Researcher: The surface this nanobody covers is a patch of strands and an adjoining loop on a putative addiction module toxin from an unclassified Wolbachia.

The target sequence is: MEPKEYKIKFLESVDKKDLPRIPKKERETIKKAIAERLKTDPANRGEALRYGLKGYRRLKVGKCRVVYQINVIQYLVTVVSIKYRKDVYKKKIKSV

The starting nanobody is: DVQLVESGGGLVHPGGSLRLSCAASGRTSDLDAVGWFRQAPGKDREFVAAIVWFIDKTYYADSVQGRFTISRDNDKNSVYLQMNSLKPEDTAVYYCAAVEEVDDLSVAGEYDYWGRGTQVTVSS

This is the structural model for those sequences.
Amino acid sequence: MEPKEYKIKFLESVDKKDLPRIPKKERETIKKAIAERLKTDPANRGEALRYGLKGYRRLKVGKCRVVYQINVIQYLVTVVSIKYRKDVYKKKIKSV
Amino acid sequence: DVQLVESGGGLVHPGGSLRLSCAASGRTSDLDAVGWFRQAPGKDREFVAAIVWFIDKTYYADSVQGRFTISRDNDKNSVYLQMNSLKPEDTAVYYCAAVEEVDDLSVAGEYDYWGRGTQVTVSS
Repeated sequence: MEPKEYKIKFLESVDKKDLPRIPKKERETIKKAIAERLKTDPANRGEALRYGLKGYRRLKVGKCRVVYQINVIQYLVTVVSIKYRKDVYKKKIKSV
Repeated sequence: DVQLVESGGGLVHPGGSLRLSCAASGRTSDLDAVGWFRQAPGKDREFVAAIVWFIDKTYYADSVQGRFTISRDNDKNSVYLQMNSLKPEDTAVYYCAAVEEVDDLSVAGEYDYWGRGTQVTVSS
């Protein structure tokens, strides 16, 4: 018996605001990676968020941080935020 | 970088109201949340309220629930804290804070950017 696959939905704001801020050549790769990683067992792919953000999870995809929510009854994953992190002047990278 | 400027603090009698404003500038589109913290003399900084940027949800400390309302104006890049039914215990410096990546909205150490603060004094 194969694992249940989830449908992946992106909020309109993600499609219209978040994705356009990502370099065009990376957009399709990132959407594809998100869909592939979350279609099976999405509850174990990212890290659960806490106080105020309970019920949301964050997944790292390359330079992107993806926030999503899972409906286990409807087998639906909703992507609510995609952030593209710039590497310029990262203070925390070299502190050792 | 994000810059935060608070305003609206002052002296008010118990039971009164004040409205704090936080003007945010810079790269505000990268934020996860904006919140308010307060610090009374001799005490640690305490969470008051926060608004989550990408889903427009609000959260409050138990001590202010029902009395304070956080809101935002997307057009002006401003966050507001409406404070009603003020008590002497609400006396503190109030700080606006912002964070790019947050796991716990109530933890001051998770916030990346801070304003200089505005004094709120509730006294008869």

Modeller: That surface mixes basic side chains with hydrophobic ones. Every structure and binding effect we discuss is computed rather than measured. Numbering runs sequentially along each chain, without an antibody scheme, and each trial modifies the incumbent, the best design so far.

Researcher: What does Ile55→Leu/Tyr59→Glu do in CDR2?

Modeller: It underperforms the start in silico. Originally, Ile55 rests against target Tyr56 and Val80, and Tyr59 hydrogen-bonds to the backbone of target Gly52. The variant has no reliable placement, and neither replacement can be blamed alone.

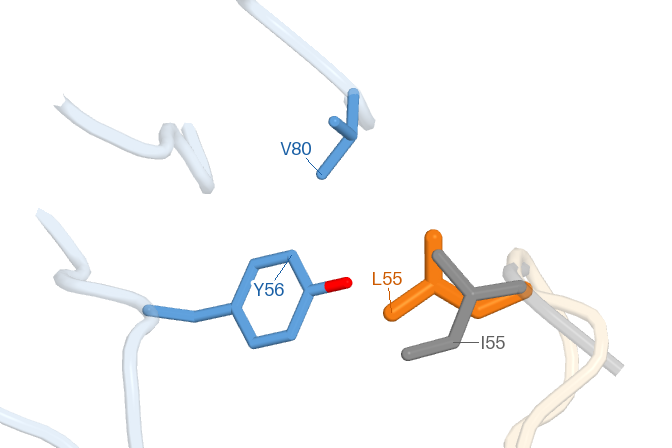
Ile55→Leu beside target Tyr56 and Val80, with the old side chain gray, the new one orange and target residues blue. Here and below, any dashes link polar atoms that lie close in one sampled model; only those that persist from model to model count as bonds in the text.

Researcher: And Glu101→Asp in CDR3?

Modeller: It is predicted to weaken binding. Glu101 forms salt bridges with target Arg58 and Arg85. Aspartate keeps the charge with less reach, but its placement is too uncertain to explain the loss.

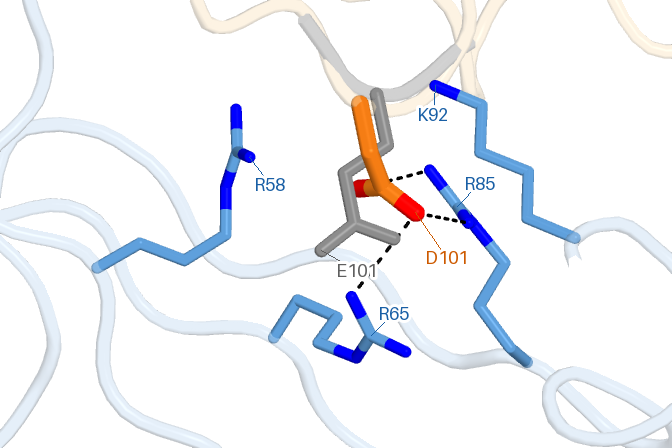
Glu101→Asp with target Arg58, Arg65 and Arg85.

Researcher: What about Asp103→Tyr, in the same loop?

Modeller: It outperforms the start in silico and becomes the incumbent. Tyrosine gives up a salt bridge to target Arg58 but packs against target Glu47 and Leu49, hydrogen-bonding to the former. The backbone bond to target Arg50 survives. The ring's broader contact probably repays the lost charge.

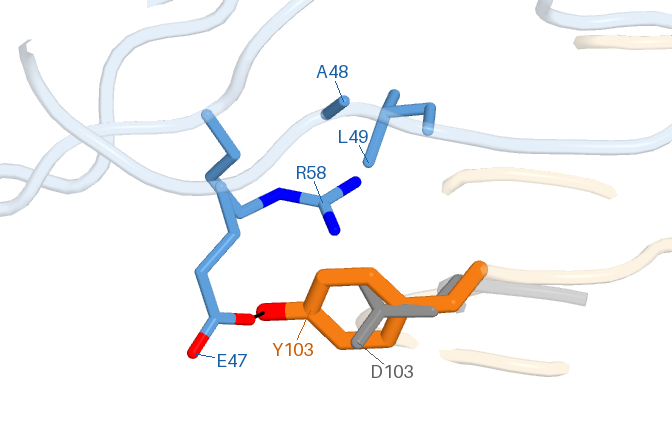
Asp103→Tyr with target Glu47, Leu49 and Arg58.

Researcher: How does Asp30→Ser fare in CDR1?

Modeller: Predicted binding is about unchanged, so Asp30 stays. Serine loses the salt bridge to target Arg21 while keeping the backbone hydrogen bond to target Lys83, suggesting that this bridge adds little.

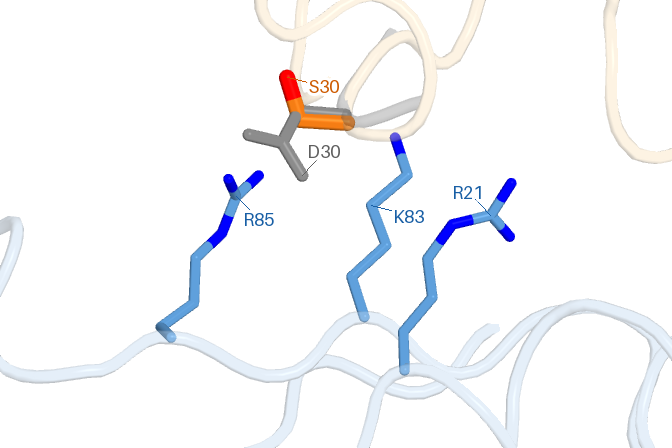
Asp30→Ser with target Arg21 and Lys83.

Researcher: And next door, Leu31→Ile/Asp32→Asn?

Modeller: That is a far poorer predicted binder, with no dependable pose. Leu31 only grazes target Lys83, whereas Asp32 pairs with target Arg58 and Lys83. Neutralizing it is the likelier cause, though this trial cannot separate the two.

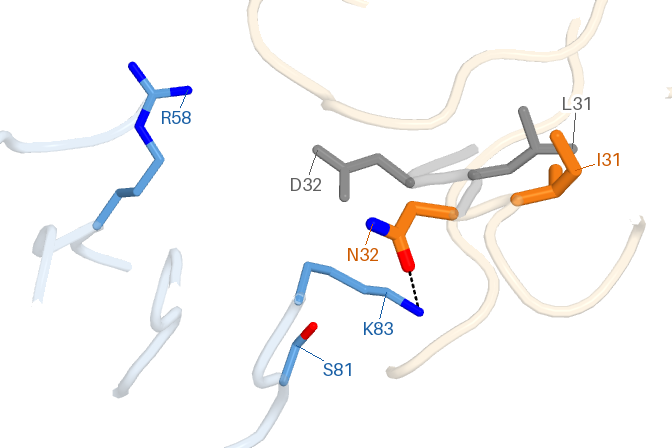
Leu31→Ile/Asp32→Asn with target Arg58, Ser81 and Lys83.

Researcher: What about Leu31→Arg/Val102→Pro?

Modeller: The pair underperforms in silico and cannot be placed confidently. In CDR3, Val102 hydrogen-bonds through its backbone to target Arg58. Proline might distort that loop, or the new arginine might be repelled near target Lys83.

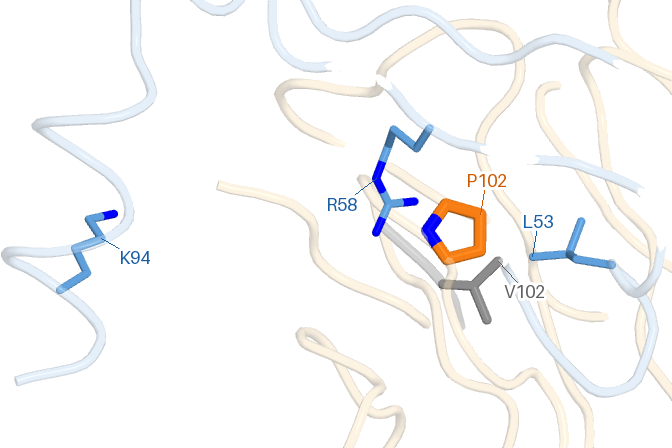
Val102→Pro with target Leu53, Arg58 and Lys94.

Researcher: And Arg27→Gln in CDR1?

Modeller: It roughly ties the incumbent in silico and is not kept. Neither side chain makes lasting contact with the target.

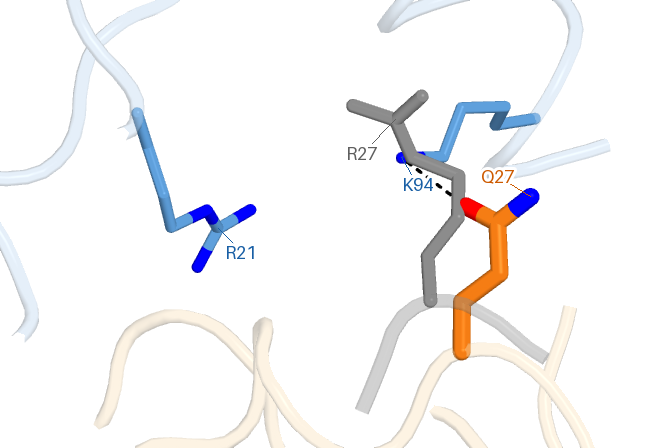
Arg27→Gln with target Arg21 and Lys94.

Researcher: What comes of Ser29→Thr/Tyr59→Phe?

Modeller: Predicted binding hardly moves, so the incumbent stands. Position 29 still hydrogen-bonds to target Arg21, now through its backbone. Phenylalanine loses the hydrogen bond to target Gly52 but packs there and against target Leu53, while binder Leu105 leaves Gly52. These changes may cancel.

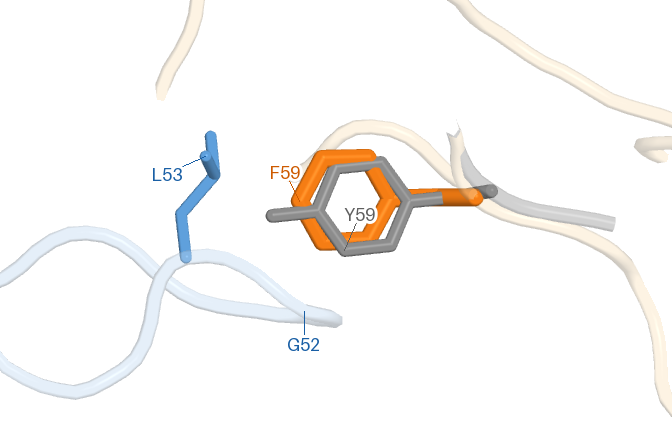
Tyr59→Phe with target Gly52 and Leu53.

Researcher: And Tyr103→Gly?

Modeller: It is predicted to weaken binding, and no trustworthy pose emerges. Glycine removes the ring that meets target Glu47 and Leu49, and may loosen the backbone that pairs with target Arg50.

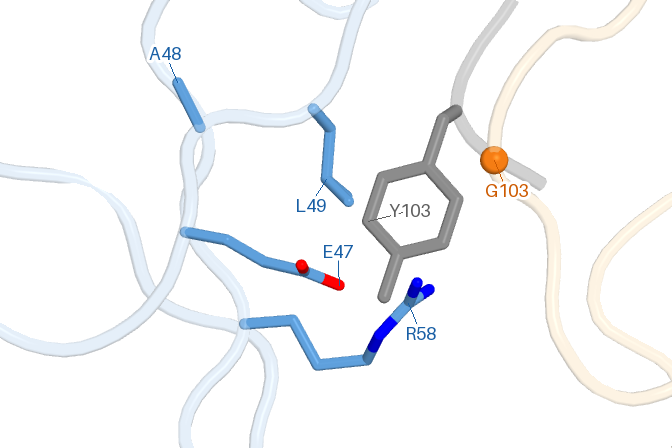
Tyr103→Gly with target Glu47, Leu49 and Arg58.

Researcher: What does Asp30→Phe do?

Modeller: It comes out about level in silico and is set aside. Like serine, phenylalanine drops the bridge to target Arg21 and retains the backbone bond to target Lys83. This position seems to work mainly through its backbone.

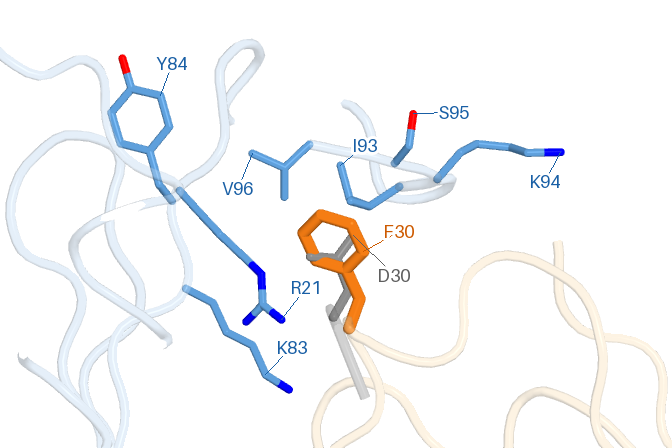
Asp30→Phe with target Arg21, Lys83 and Tyr84.

Researcher: And Leu31→Gln by itself?

Modeller: Predicted binding is much the same, and Leu31 stays. Both residues merely brush target Lys83. This tolerance hints that the earlier pairs suffered at binder positions 32 and 102, although isoleucine or arginine could behave differently from glutamine.

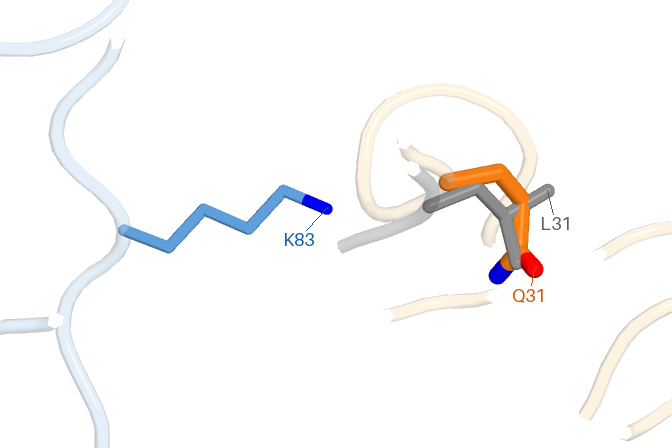
Leu31→Gln with target Lys83.

Researcher: What about Lys57→Leu/Glu101→Asp?

Modeller: Together they make a better predicted binder, the new incumbent. In CDR2, Lys57 has no steady contact, and leucine just skims target Gly52. Glu101, at this stage, salt-bridges only to target Arg65, whereas aspartate engages target Arg58, Arg65 and Arg85. Binder Asp32 switches from Arg58 to Arg65, and binder Glu100 loses Arg85. Since aspartate alone underperforms in the starting design, its value may depend on binder Tyr103 or Leu57, or leucine may supply the gain.

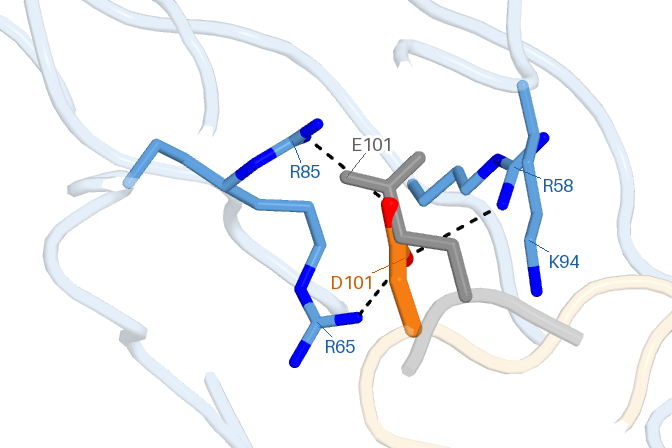
Glu101→Asp with target Arg58, Arg65, Arg85 and Lys94.

Researcher: How does Ile55→Ala fare?

Modeller: It is predicted to weaken binding greatly. Alanine still touches target Tyr56 but no longer reaches target Val80. Binder Phe54 picks up target Leu53 and Tyr56, apparently without making up for the missing hydrophobic bulk.

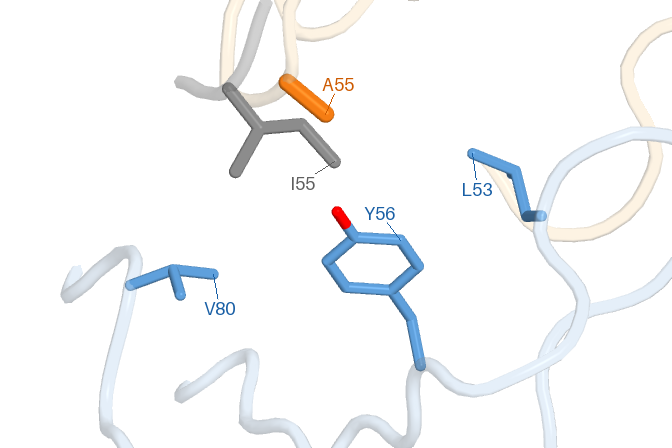
Ile55→Ala with target Leu53, Tyr56 and Val80.

Researcher: And Ser106→Met in CDR3?

Modeller: It underperforms in silico. Both residues lie against target Tyr51, so the contacts do not explain the difference.

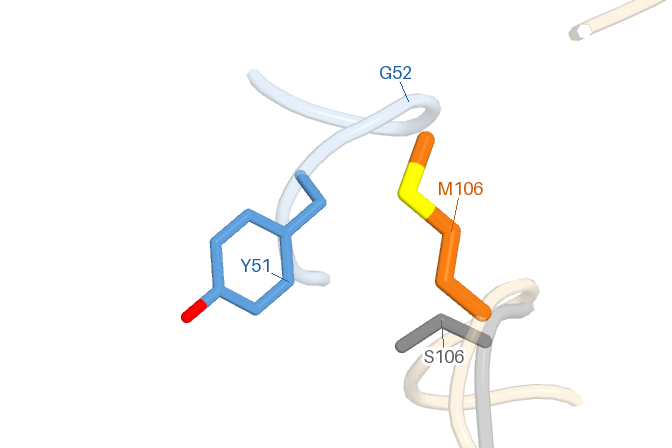
Ser106→Met with target Tyr51 and Gly52.

Researcher: What about Asp101→Glu/Glu110→Gln, both in CDR3?

Modeller: That is a poorer predicted binder. Glutamate at 101 keeps the salt bridge to target Arg65 but loses those to target Arg58 and Arg85, and binder Asp32 loses Arg65. Position 110 gives up a faint contact with target Lys94. The shorter acid may now suit the arginine cluster better, but removing the charge at 110 could also matter.

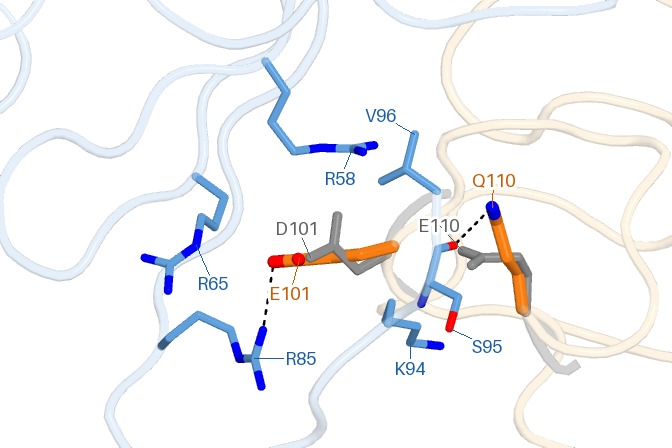
Asp101→Glu/Glu110→Gln with target Arg58, Arg65, Arg85 and Lys94.

Researcher: And Phe54→Leu in CDR2?

Modeller: It underperforms by a wide margin in silico. Phe54 covers target Val67, Val80 and Ser81 on the strands. The variant's pose is uncertain, but leucine plausibly cannot replace that broad, flat ring.

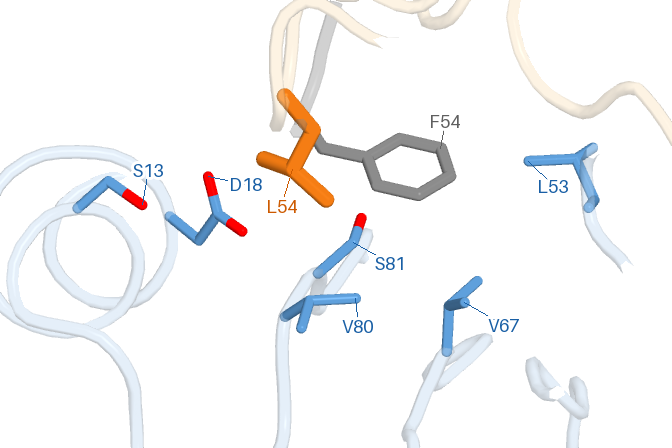
Phe54→Leu, laid onto the earlier design's pose, with target Val67, Val80 and Ser81.

Researcher: What does Trp53→Leu/Val99→Ile do?

Modeller: It is predicted to strengthen binding, and both replacements carry forward. Binder position 53, in CDR2, has no steady target contact either way. Position 99, in CDR3, gains only a glancing touch on target Lys91. These contacts leave the gain unexplained.

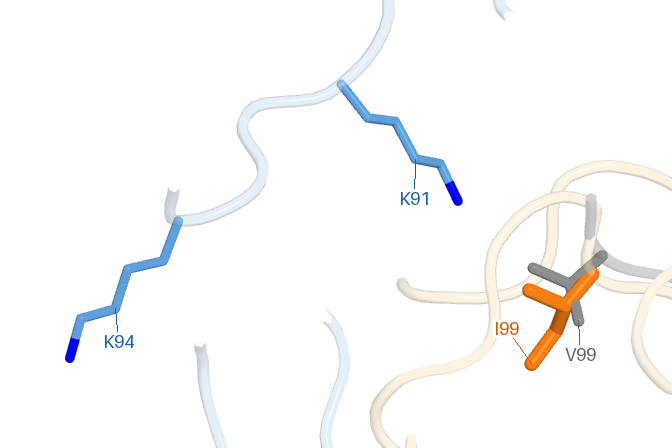
Val99→Ile with target Lys91 and Lys94.

Researcher: And Leu57→Arg?

Modeller: It outperforms the incumbent in silico and takes its place. Leucine by now packs against target Tyr56, which arginine scarcely touches. Elsewhere, binder Ser29 gains a hydrogen bond to target Arg21 and binder Leu105 meets target Tyr51, so the benefit may be indirect.

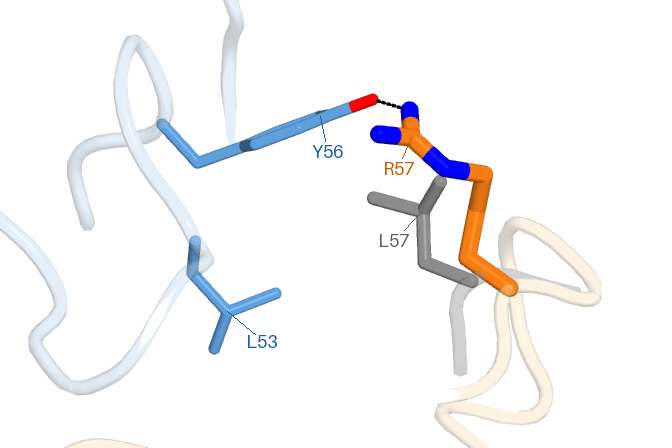
Leu57→Arg with target Leu53 and Tyr56.

Researcher: What about Ile55→Met/Tyr103→Arg?

Modeller: The pair is predicted to weaken binding. Methionine keeps target Tyr56 but trades target Val80 for Leu53. Arginine forms a salt bridge with target Glu47, where the ring used to pack, yet brings its positive charge close to target Arg58, which loses its bond to binder Val102. Either replacement could be responsible.

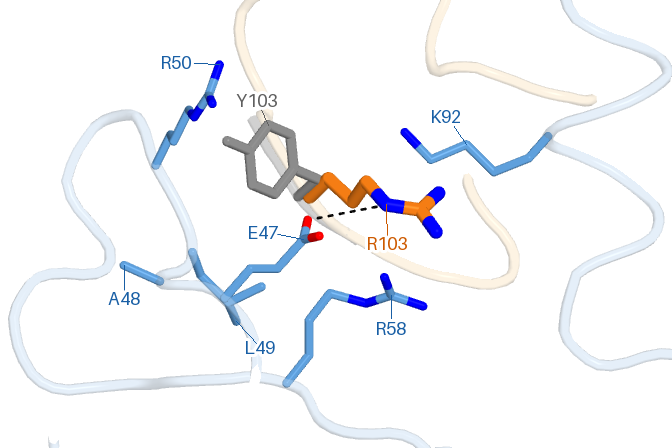
Tyr103→Arg with target Glu47, Arg50 and Arg58.

Researcher: Which design is best overall?

Modeller: The one carrying Trp53→Leu/Lys57→Arg/Val99→Ile/Glu101→Asp/Asp103→Tyr. It is a far better predicted binder than the start, with moderate confidence in its modelled interface.

Its sequence is: DVQLVESGGGLVHPGGSLRLSCAASGRTSDLDAVGWFRQAPGKDREFVAAIVLFIDRTYYADSVQGRFTISRDNDKNSVYLQMNSLKPEDTAVYYCAAIEDVYDLSVAGEYDYWGRGTQVTVSS

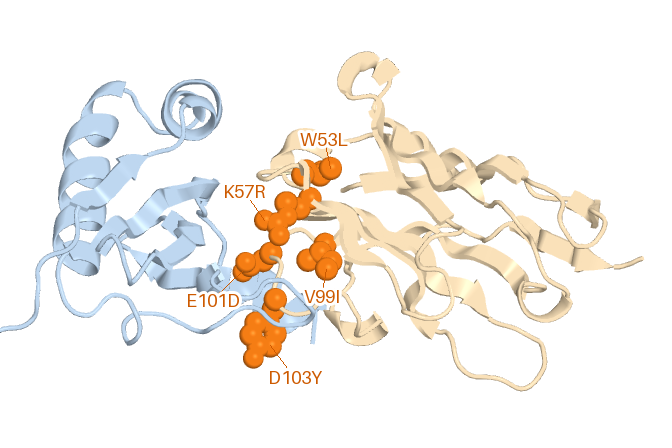
The final complex, with the target pale blue, the binder pale orange and side chains that differ from the start as orange spheres.

Researcher: So what does this target want from a binder?

Modeller: The predictions favor hydrophobic bulk on the strands: aromatic Phe54 over target Val67 and Val80, and branched Ile55 reaching target Tyr56 and Val80. They favor acids facing target Arg58, Arg65 and Lys83, namely binder Asp32 and, in the later designs, Asp101, though neither benefit is isolated. At binder position 103 they favor tyrosine, with its ring against target Glu47 and its backbone paired with target Arg50.

They disfavor shrinking binder positions 54, 55 or 103, and methionine at 106. Paired replacements also caution against neutralizing 32, proline at 102 and arginine at 103. Binder positions 27, 30 and 31 tolerate the single replacements tried. The binder's Arg57 and its Leu53 and Ile99 pair are favored despite little direct contact, so positions just outside the interface deserve attention too.